# Mutating a nanobody against a Bro-N domain protein

A phenylalanine on a loop was the landmark of this site on the target, a Bro-N domain-containing protein from Bacteroidaceae.

Target sequence, possibly a single domain of the protein: MVRKGFFEIEPAPGKPEGISVRIEPGADGDVWMTVNDIVKAYGVFYQTVRAGLKALKKSGDFDEYRDVKIERFTYKGKTCSIELYNLRIVIALGFKMNGLTCQRFRKWVASRLAESYQRKPSALFLYMGKDTFIS

Starting nanobody: EVQLVESGGGLVQPGGSLRLSCAASGYIFSIYQMGWYRQAPGKGREFVAAITRSGNTDYADSVKGRFTISRDNSKNTVYLQMNSLRAEDTAVYYCAAYDPNHPLGFYWGQGTQVTVSS

Structure prediction before any mutation:
């Protein structure tokens, strides 16, 4: 059994965004999740995840060769297959879908990215471009 | 295992109403949402409405304001009240029970035909 990694969002009332996010890479350094896993992580309706995936495909943010793989398994004597989506797609879905957990996740991501640049201002300012702070 | 038994389909005139029922039995405690999908001839199966155990609902845009999903927790039964029916609502309506721990995600009913015609 190949480790697929783990992406989980938990309520955390004492945290600024109200959530705690845990990401653990799998054997290949990525995280691979089914639609069912994504539903559980964000607490959204199944059809919300499907619509988000369709929107990512339409917008070109979706690379089927890199971002999707197929896992085959047997269920009640039948060969079945299921799609797995990588961490990049799982994160992108949090920005496409409506829902309280998705909203909190977006704030969590934005805070972490902004905080990263603030901790290393000289290097980050060079990479972010000078116009961000002067205009 | 979960079993779903649908009823309430039929023939109705445009502007009319129907009420579909879906009774769930078996191991239902892991079901996150129940709802309705429909499939018209020559088309794929499309989402209609869903309801969670806590009563949160979601609707396809094409049915908002005309259809109402509801739940009787004491009977493990979900209802779809369909008002102001149109010819384009003609389809086989499938009850669906979603369980994210199920390898395929869904248990499906047998379907019930709804025909809207003069």
């Amino acid at each position: 059994m190949v480790r697929k990694g783990f992406f989980e969002i938990e309520p955390a009332p004492g945290k600024p965004e109200g959530i705690s996010v845990r990401i653990e890479p799998g054997a290949d350094g990525d995280v691979w999740m089914t639609v069912n896993d994504i539903v559980k992580a964000y607490g959204v309706f199944y059809q919300t995840v499907r619509a988000g995936l369709k929107a990512l495909k339409k917008s070109g943010d979706f690379d089927e060769y890199r971002d999707v793989k197929i896992e085959r398994f047997t269920y009640k004597g039948k060969t079945c297959s299921i799609e797995l989506y990588n961490l990049r797609i799982v994160i992108a879905l949090g920005f496409k879908m409506n829902g309280l957990t998705c909203q909190r996740f977006r704030k969590w991501v934005a805070s972490r990215l902004a905080e990263s640049y603030q901790r290393k201002p000289s290097a980050l300012f060079l990479y972010m471009g000078k116009d961000t702070f002067i205009s | 295992e979960v079993q779903l038994v649908e009823s309430g389909g039929g023939l109705v005139q445009p502007g009319g109403s129907l009420r579909l029922s879906c009774a769930a039995s078996g191991y239902i405690f892991s079901i996150y949402q129940m709802g309705w999908y429909r499939q018209a001839p020559g088309k794929g199966r499309e989402f209609v409405a869903a309801i969670t155990r806590s009563g949160n609902t979601d609707y396809a845009d094409s049915v908002k304001g005309r259809f109402t999903i509801s739940r009787d927790n004491s009977k493990n039964t979900v209802y779809l009240q369909m008002n102001s029916l149109r010819a384009e609502d003609t389809a086989v309506y499938y009850c669906a029970a979603y369980d994210p721990n199920h390898p395929l995600g869904f248990y499906w009913g047998q379907g019930t035909q709804v025909t809207v015609s003069s």

All structures and binding outcomes here were predicted by computer, and none was measured. Residues are numbered sequentially along each chain, not by an antibody scheme.

The nanobody's first two binding loops, CDR1 and CDR2, met that phenylalanine, Phe45. CDR3 lay against the target helix bearing Asn36, Val39 and Lys40 and reached the strand residues Phe73, Tyr75 and Cys80. Each mutant was made from, and compared with, the baseline: the best design up to that point.

## Tyr98Lys

Tyr98 in CDR3 hydrogen-bonded to target Asn36 and rested against Asn36, Val39 and Tyr46. Lysine was predicted to weaken binding greatly. The mutant could not be placed reliably, perhaps because a flexible, charged chain replaced a ring among largely nonpolar neighbors.

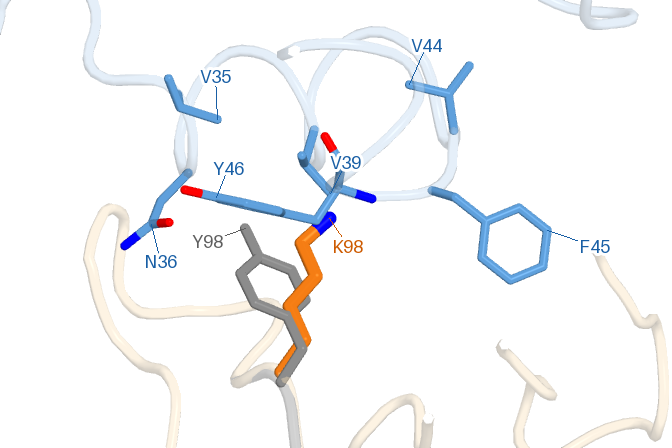
Tyr98Lys overlaid on the baseline pose near target Asn36, Val39 and Tyr46, with the old side chain gray, the new one orange and target residues blue. Dashes in these pictures mark polar contacts in a single prediction; the description keeps to bonds found in a majority of the models.

## Asp58Ala

Asp58 in CDR2 touched target Phe45 and hydrogen-bonded to Gln47. With alanine, predicted binding was essentially unchanged, and the baseline stood. Alanine kept only the Phe45 contact, suggesting that the hydrogen bond was worth little.

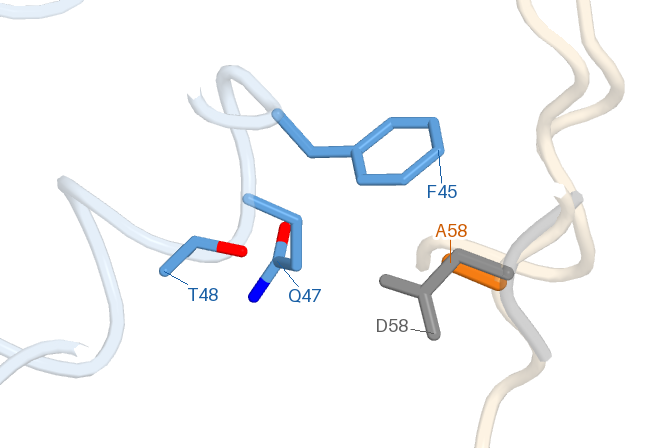
Asp58Ala beside target Phe45, Gln47 and Thr48.

## Gln33Glu

Gln33 in CDR1 lay against target Phe45 and hydrogen-bonded to Gln47 and the Tyr46 backbone. The glutamate mutant was expected to be a stronger binder and became the baseline. It gave up only the Gln47 bond. A charged carboxylate may accept a backbone hydrogen bond more strongly than a neutral amide does.

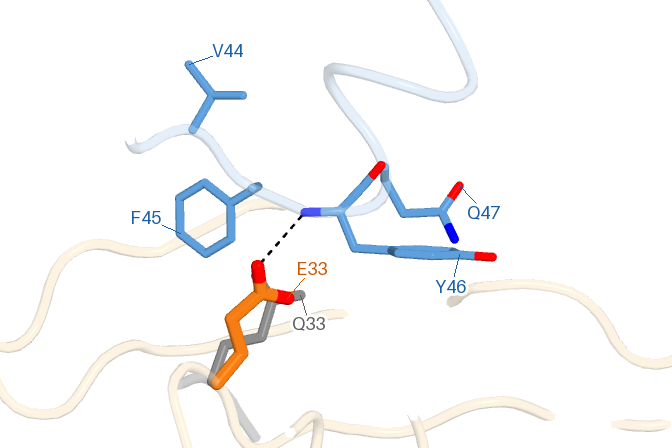
Gln33Glu with target Phe45, Tyr46 and Gln47.

## Pro100Leu

Pro100 in CDR3 touched target Asn36 and Lys40, and its backbone hydrogen-bonded to Asn36. Leucine was predicted to boost binding and was carried forward. It preserved those contacts and also reached Val39, probably burying more nonpolar surface. Nearby, binder Tyr32 gained a hydrogen bond to the target's Val44 backbone, while binder Tyr32 and Asn101 lost contact with Lys40.

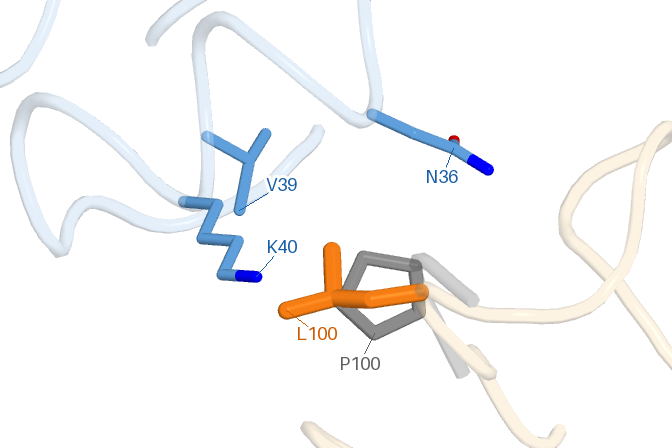
Pro100Leu against target Asn36, Val39 and Lys40.

## Tyr98Pro

Proline replaced binder Tyr98, which still engaged target Asn36, Val39 and Tyr46. The calculation strongly disfavored it. Proline touched only Tyr46, and binder Tyr32 and Leu100 lost their hydrogen bonds. New backbone bonds from binder Asp99 and Gly105 to Asn36 apparently could not make up for the missing aromatic ring.

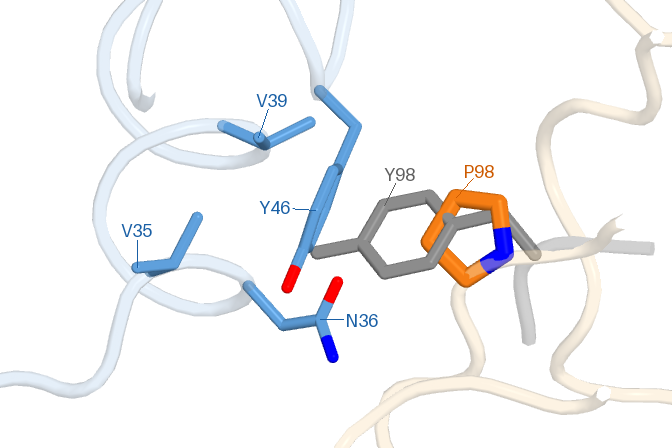
Tyr98Pro among target Val35, Asn36, Val39 and Tyr46.

## Pro103Asp

Pro103 in CDR3 sat against target Phe73 and Tyr75. With aspartate, predicted binding was sharply reduced. No dependable binding arrangement emerged. Aromatic faces generally suit proline's ring better than a carboxylate, and proline may also have stiffened the loop.

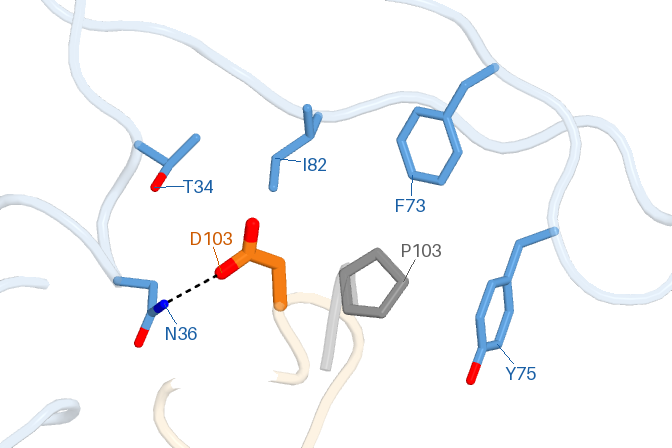
Pro103Asp near target Phe73, Tyr75 and Ile82.

## Leu104Phe

Leu104 in CDR3 contacted target Phe73 and Cys80. Phenylalanine was predicted to diminish binding. It met the same partners, but binder His102 no longer nestled against target Tyr75, so the larger ring may have nudged the loop aside.

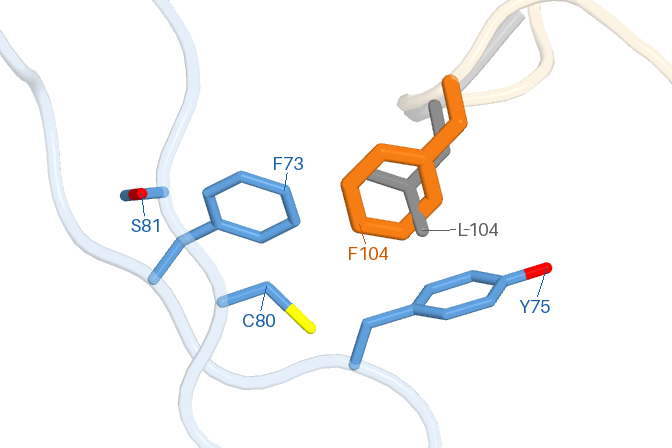
Leu104Phe with target Phe73, Tyr75 and Cys80.

## Asp58Tyr

Binder Asp58 now touched only target Phe45. The tyrosine mutant was expected to be a much weaker binder. Its placement on the target was uncertain. Since alanine had been tolerated, excess bulk was a likelier cause than loss of charge.

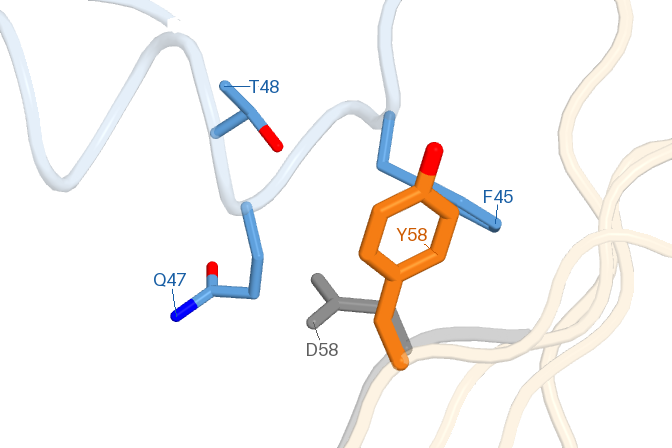
Asp58Tyr overlaid on the baseline pose beside target Phe45, Gln47 and Thr48.

## Asn56Ser

Asn56 in CDR2 also bordered target Phe45. Serine left predicted binding about the same and was not kept. It still reached Phe45, suggesting that this contact did not need the amide.

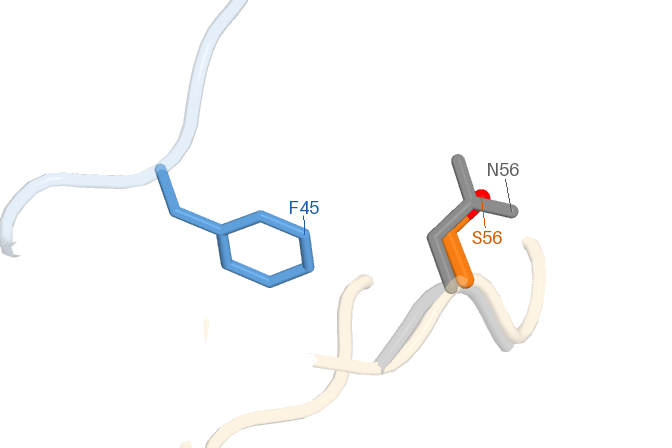
Asn56Ser next to target Phe45.

## Glu33Gln

Binder Glu33, which touched target Phe45 and hydrogen-bonded to the Tyr46 backbone, was returned to glutamine. This was predicted to weaken binding severely. Glutamine kept both contacts and regained the Gln47 bond, and further hydrogen bonds formed elsewhere. However, binder Tyr98 lost its hold on target Asn36, and binder Tyr32 its bond to Val44. Glutamate may have supported a better seating of the whole interface, which extra hydrogen bonds did not replace.

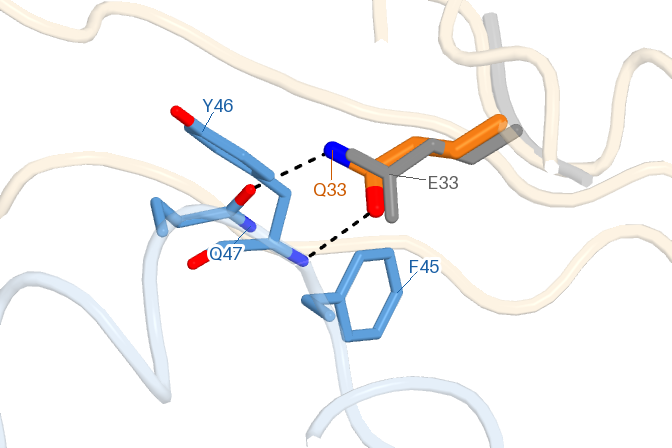
Glu33Gln alongside target Phe45, Tyr46 and Gln47.

## Thr52Ser

Thr52 in CDR2 leaned on target Phe45. Serine was favored by the calculation and joined the baseline. The contacts stayed the same and did not explain the gain, though removing a methyl group might have eased crowding.

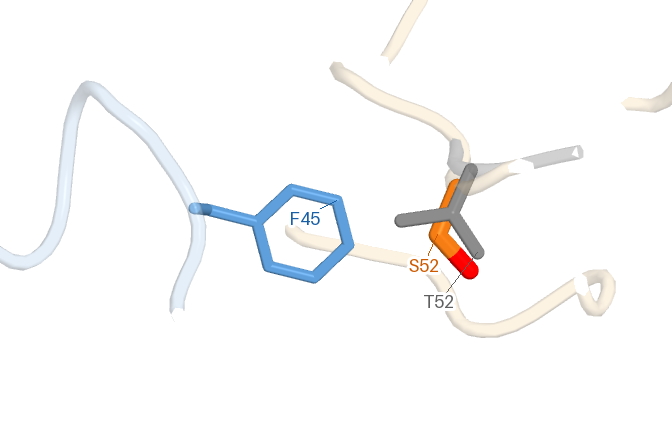
Thr52Ser beside target Phe45.

## Gly105Phe

Gly105 in CDR3 only grazed target Asn36. With phenylalanine, predicted binding was reduced. The ring reached target Val35, Asn36, Tyr46 and Ile82, but binder His102 lost its hydrogen bond to Tyr75. That loss, or the loss of glycine's backbone freedom, may have outweighed the added packing.

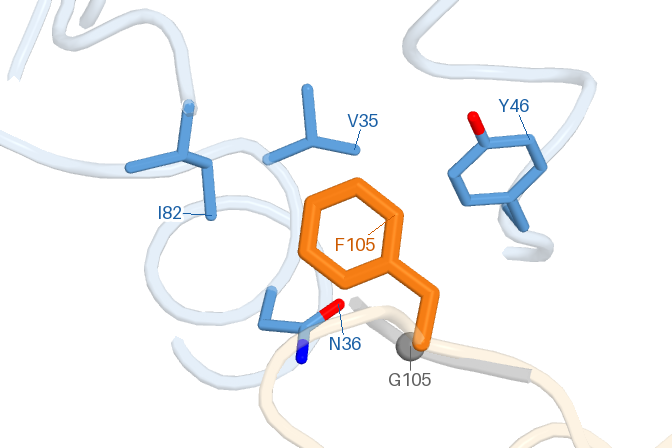
Gly105Phe among target Val35, Asn36, Tyr46 and Ile82.

## Tyr98His

Histidine took the place of binder Tyr98 against target Asn36, Val39 and Tyr46. The mutant was expected to be a far weaker binder. Histidine retained those partners and the Asn36 hydrogen bond, and only binder Asn56 slipped off Phe45, so the contacts hardly explained the drop. A smaller, more polar ring may have filled the space less well.

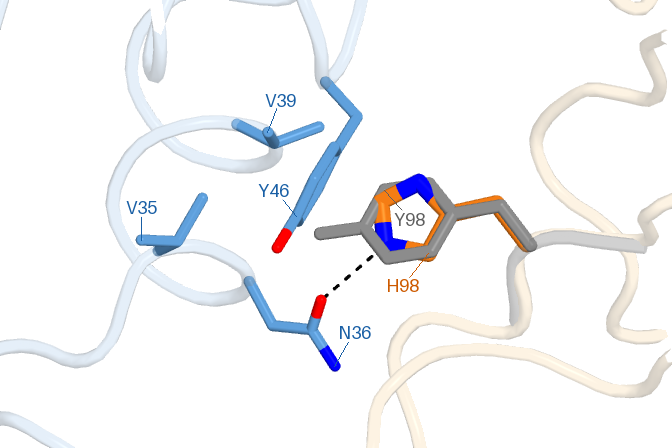
Tyr98His with target Asn36, Val39 and Tyr46.

## Asn56Leu

Binder Asn56, adjoining target Phe45, was changed to leucine. Predicted binding was practically unchanged, so asparagine stayed. Leucine touched Phe45 as serine had, which suggested a position with little chemical preference.

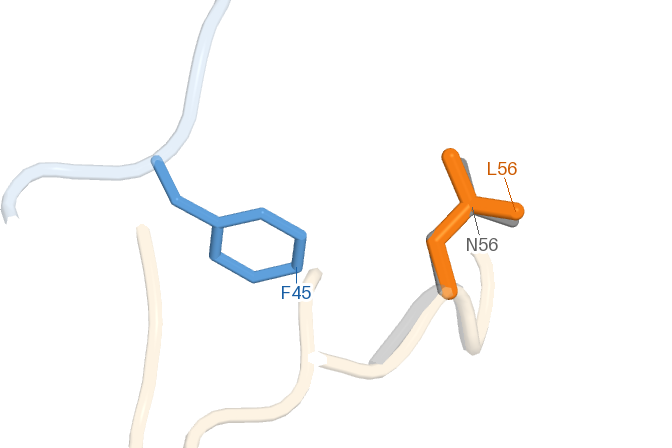
Asn56Leu against target Phe45.

## Tyr32Asp

Tyr32 in CDR1 covered target Val39 and hydrogen-bonded to the Val44 backbone. Aspartate was heavily disfavored by the calculation. It made no consistent target contact, and binder Asn56 left Phe45. Aspartate was probably too short to reach the backbone and too polar to suit valine.

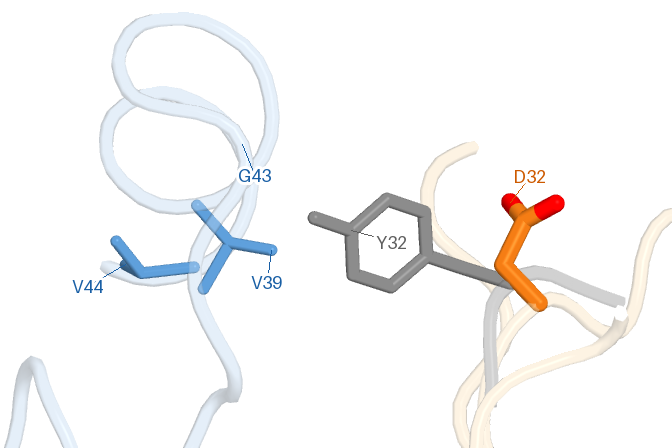
Tyr32Asp near target Val39, Gly43 and Val44.

## Leu100Asn

Binder Leu100 spanned target Asn36, Val39 and Lys40, with a backbone hydrogen bond to Asn36. Asparagine was predicted to diminish binding drastically. It merely brushed Lys40, and binder Tyr32 lost its bond to Val44. Leucine and asparagine are broadly similar in shape, so nonpolar character was probably what mattered.

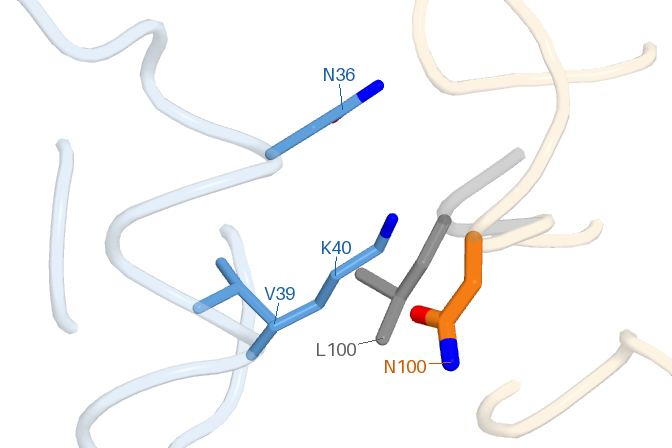
Leu100Asn beside target Asn36, Val39 and Lys40.

## Gln33Glu, Thr52Ser and Pro100Leu together

The best design carried these three mutations. It had a confidently modelled interface and was expected to be a much stronger binder than the starting nanobody.

Final sequence: EVQLVESGGGLVQPGGSLRLSCAASGYIFSIYEMGWYRQAPGKGREFVAAISRSGNTDYADSVKGRFTISRDNSKNTVYLQMNSLRAEDTAVYYCAAYDLNHPLGFYWGQGTQVTVSS

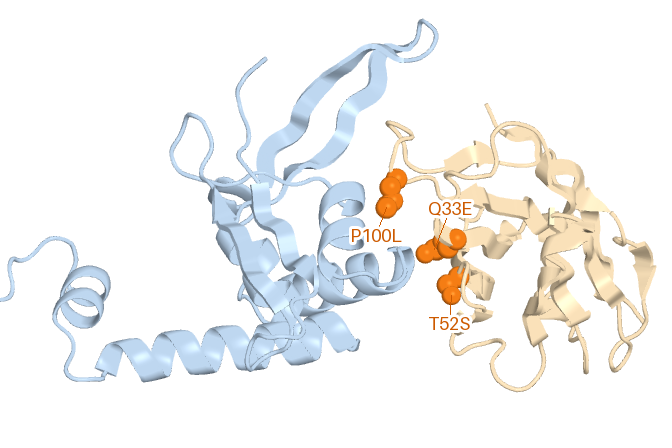
The final complex, with the target pale blue, the binder pale orange and the mutated side chains as orange spheres.

Along the target helix, the predictions favored tyrosines at binder positions 32 and 98, each combining ring packing with a hydrogen bond, and a nonpolar leucine at 100. All three converged on target Val39.

Around target Phe45, they favored glutamate at binder position 33, bonded to the Tyr46 backbone, and a small serine at 52. Position 58 accepted aspartate or alanine, and 56 was permissive. At the target's aromatic strand residues, they favored keeping binder Pro103, Leu104 and Gly105, with His102 seated against target Tyr75.

The changes to avoid, by these predictions, were replacing Tyr98, putting short polar or charged side chains at 32, 100 or 103, and adding aromatic bulk at 58, 104 or 105.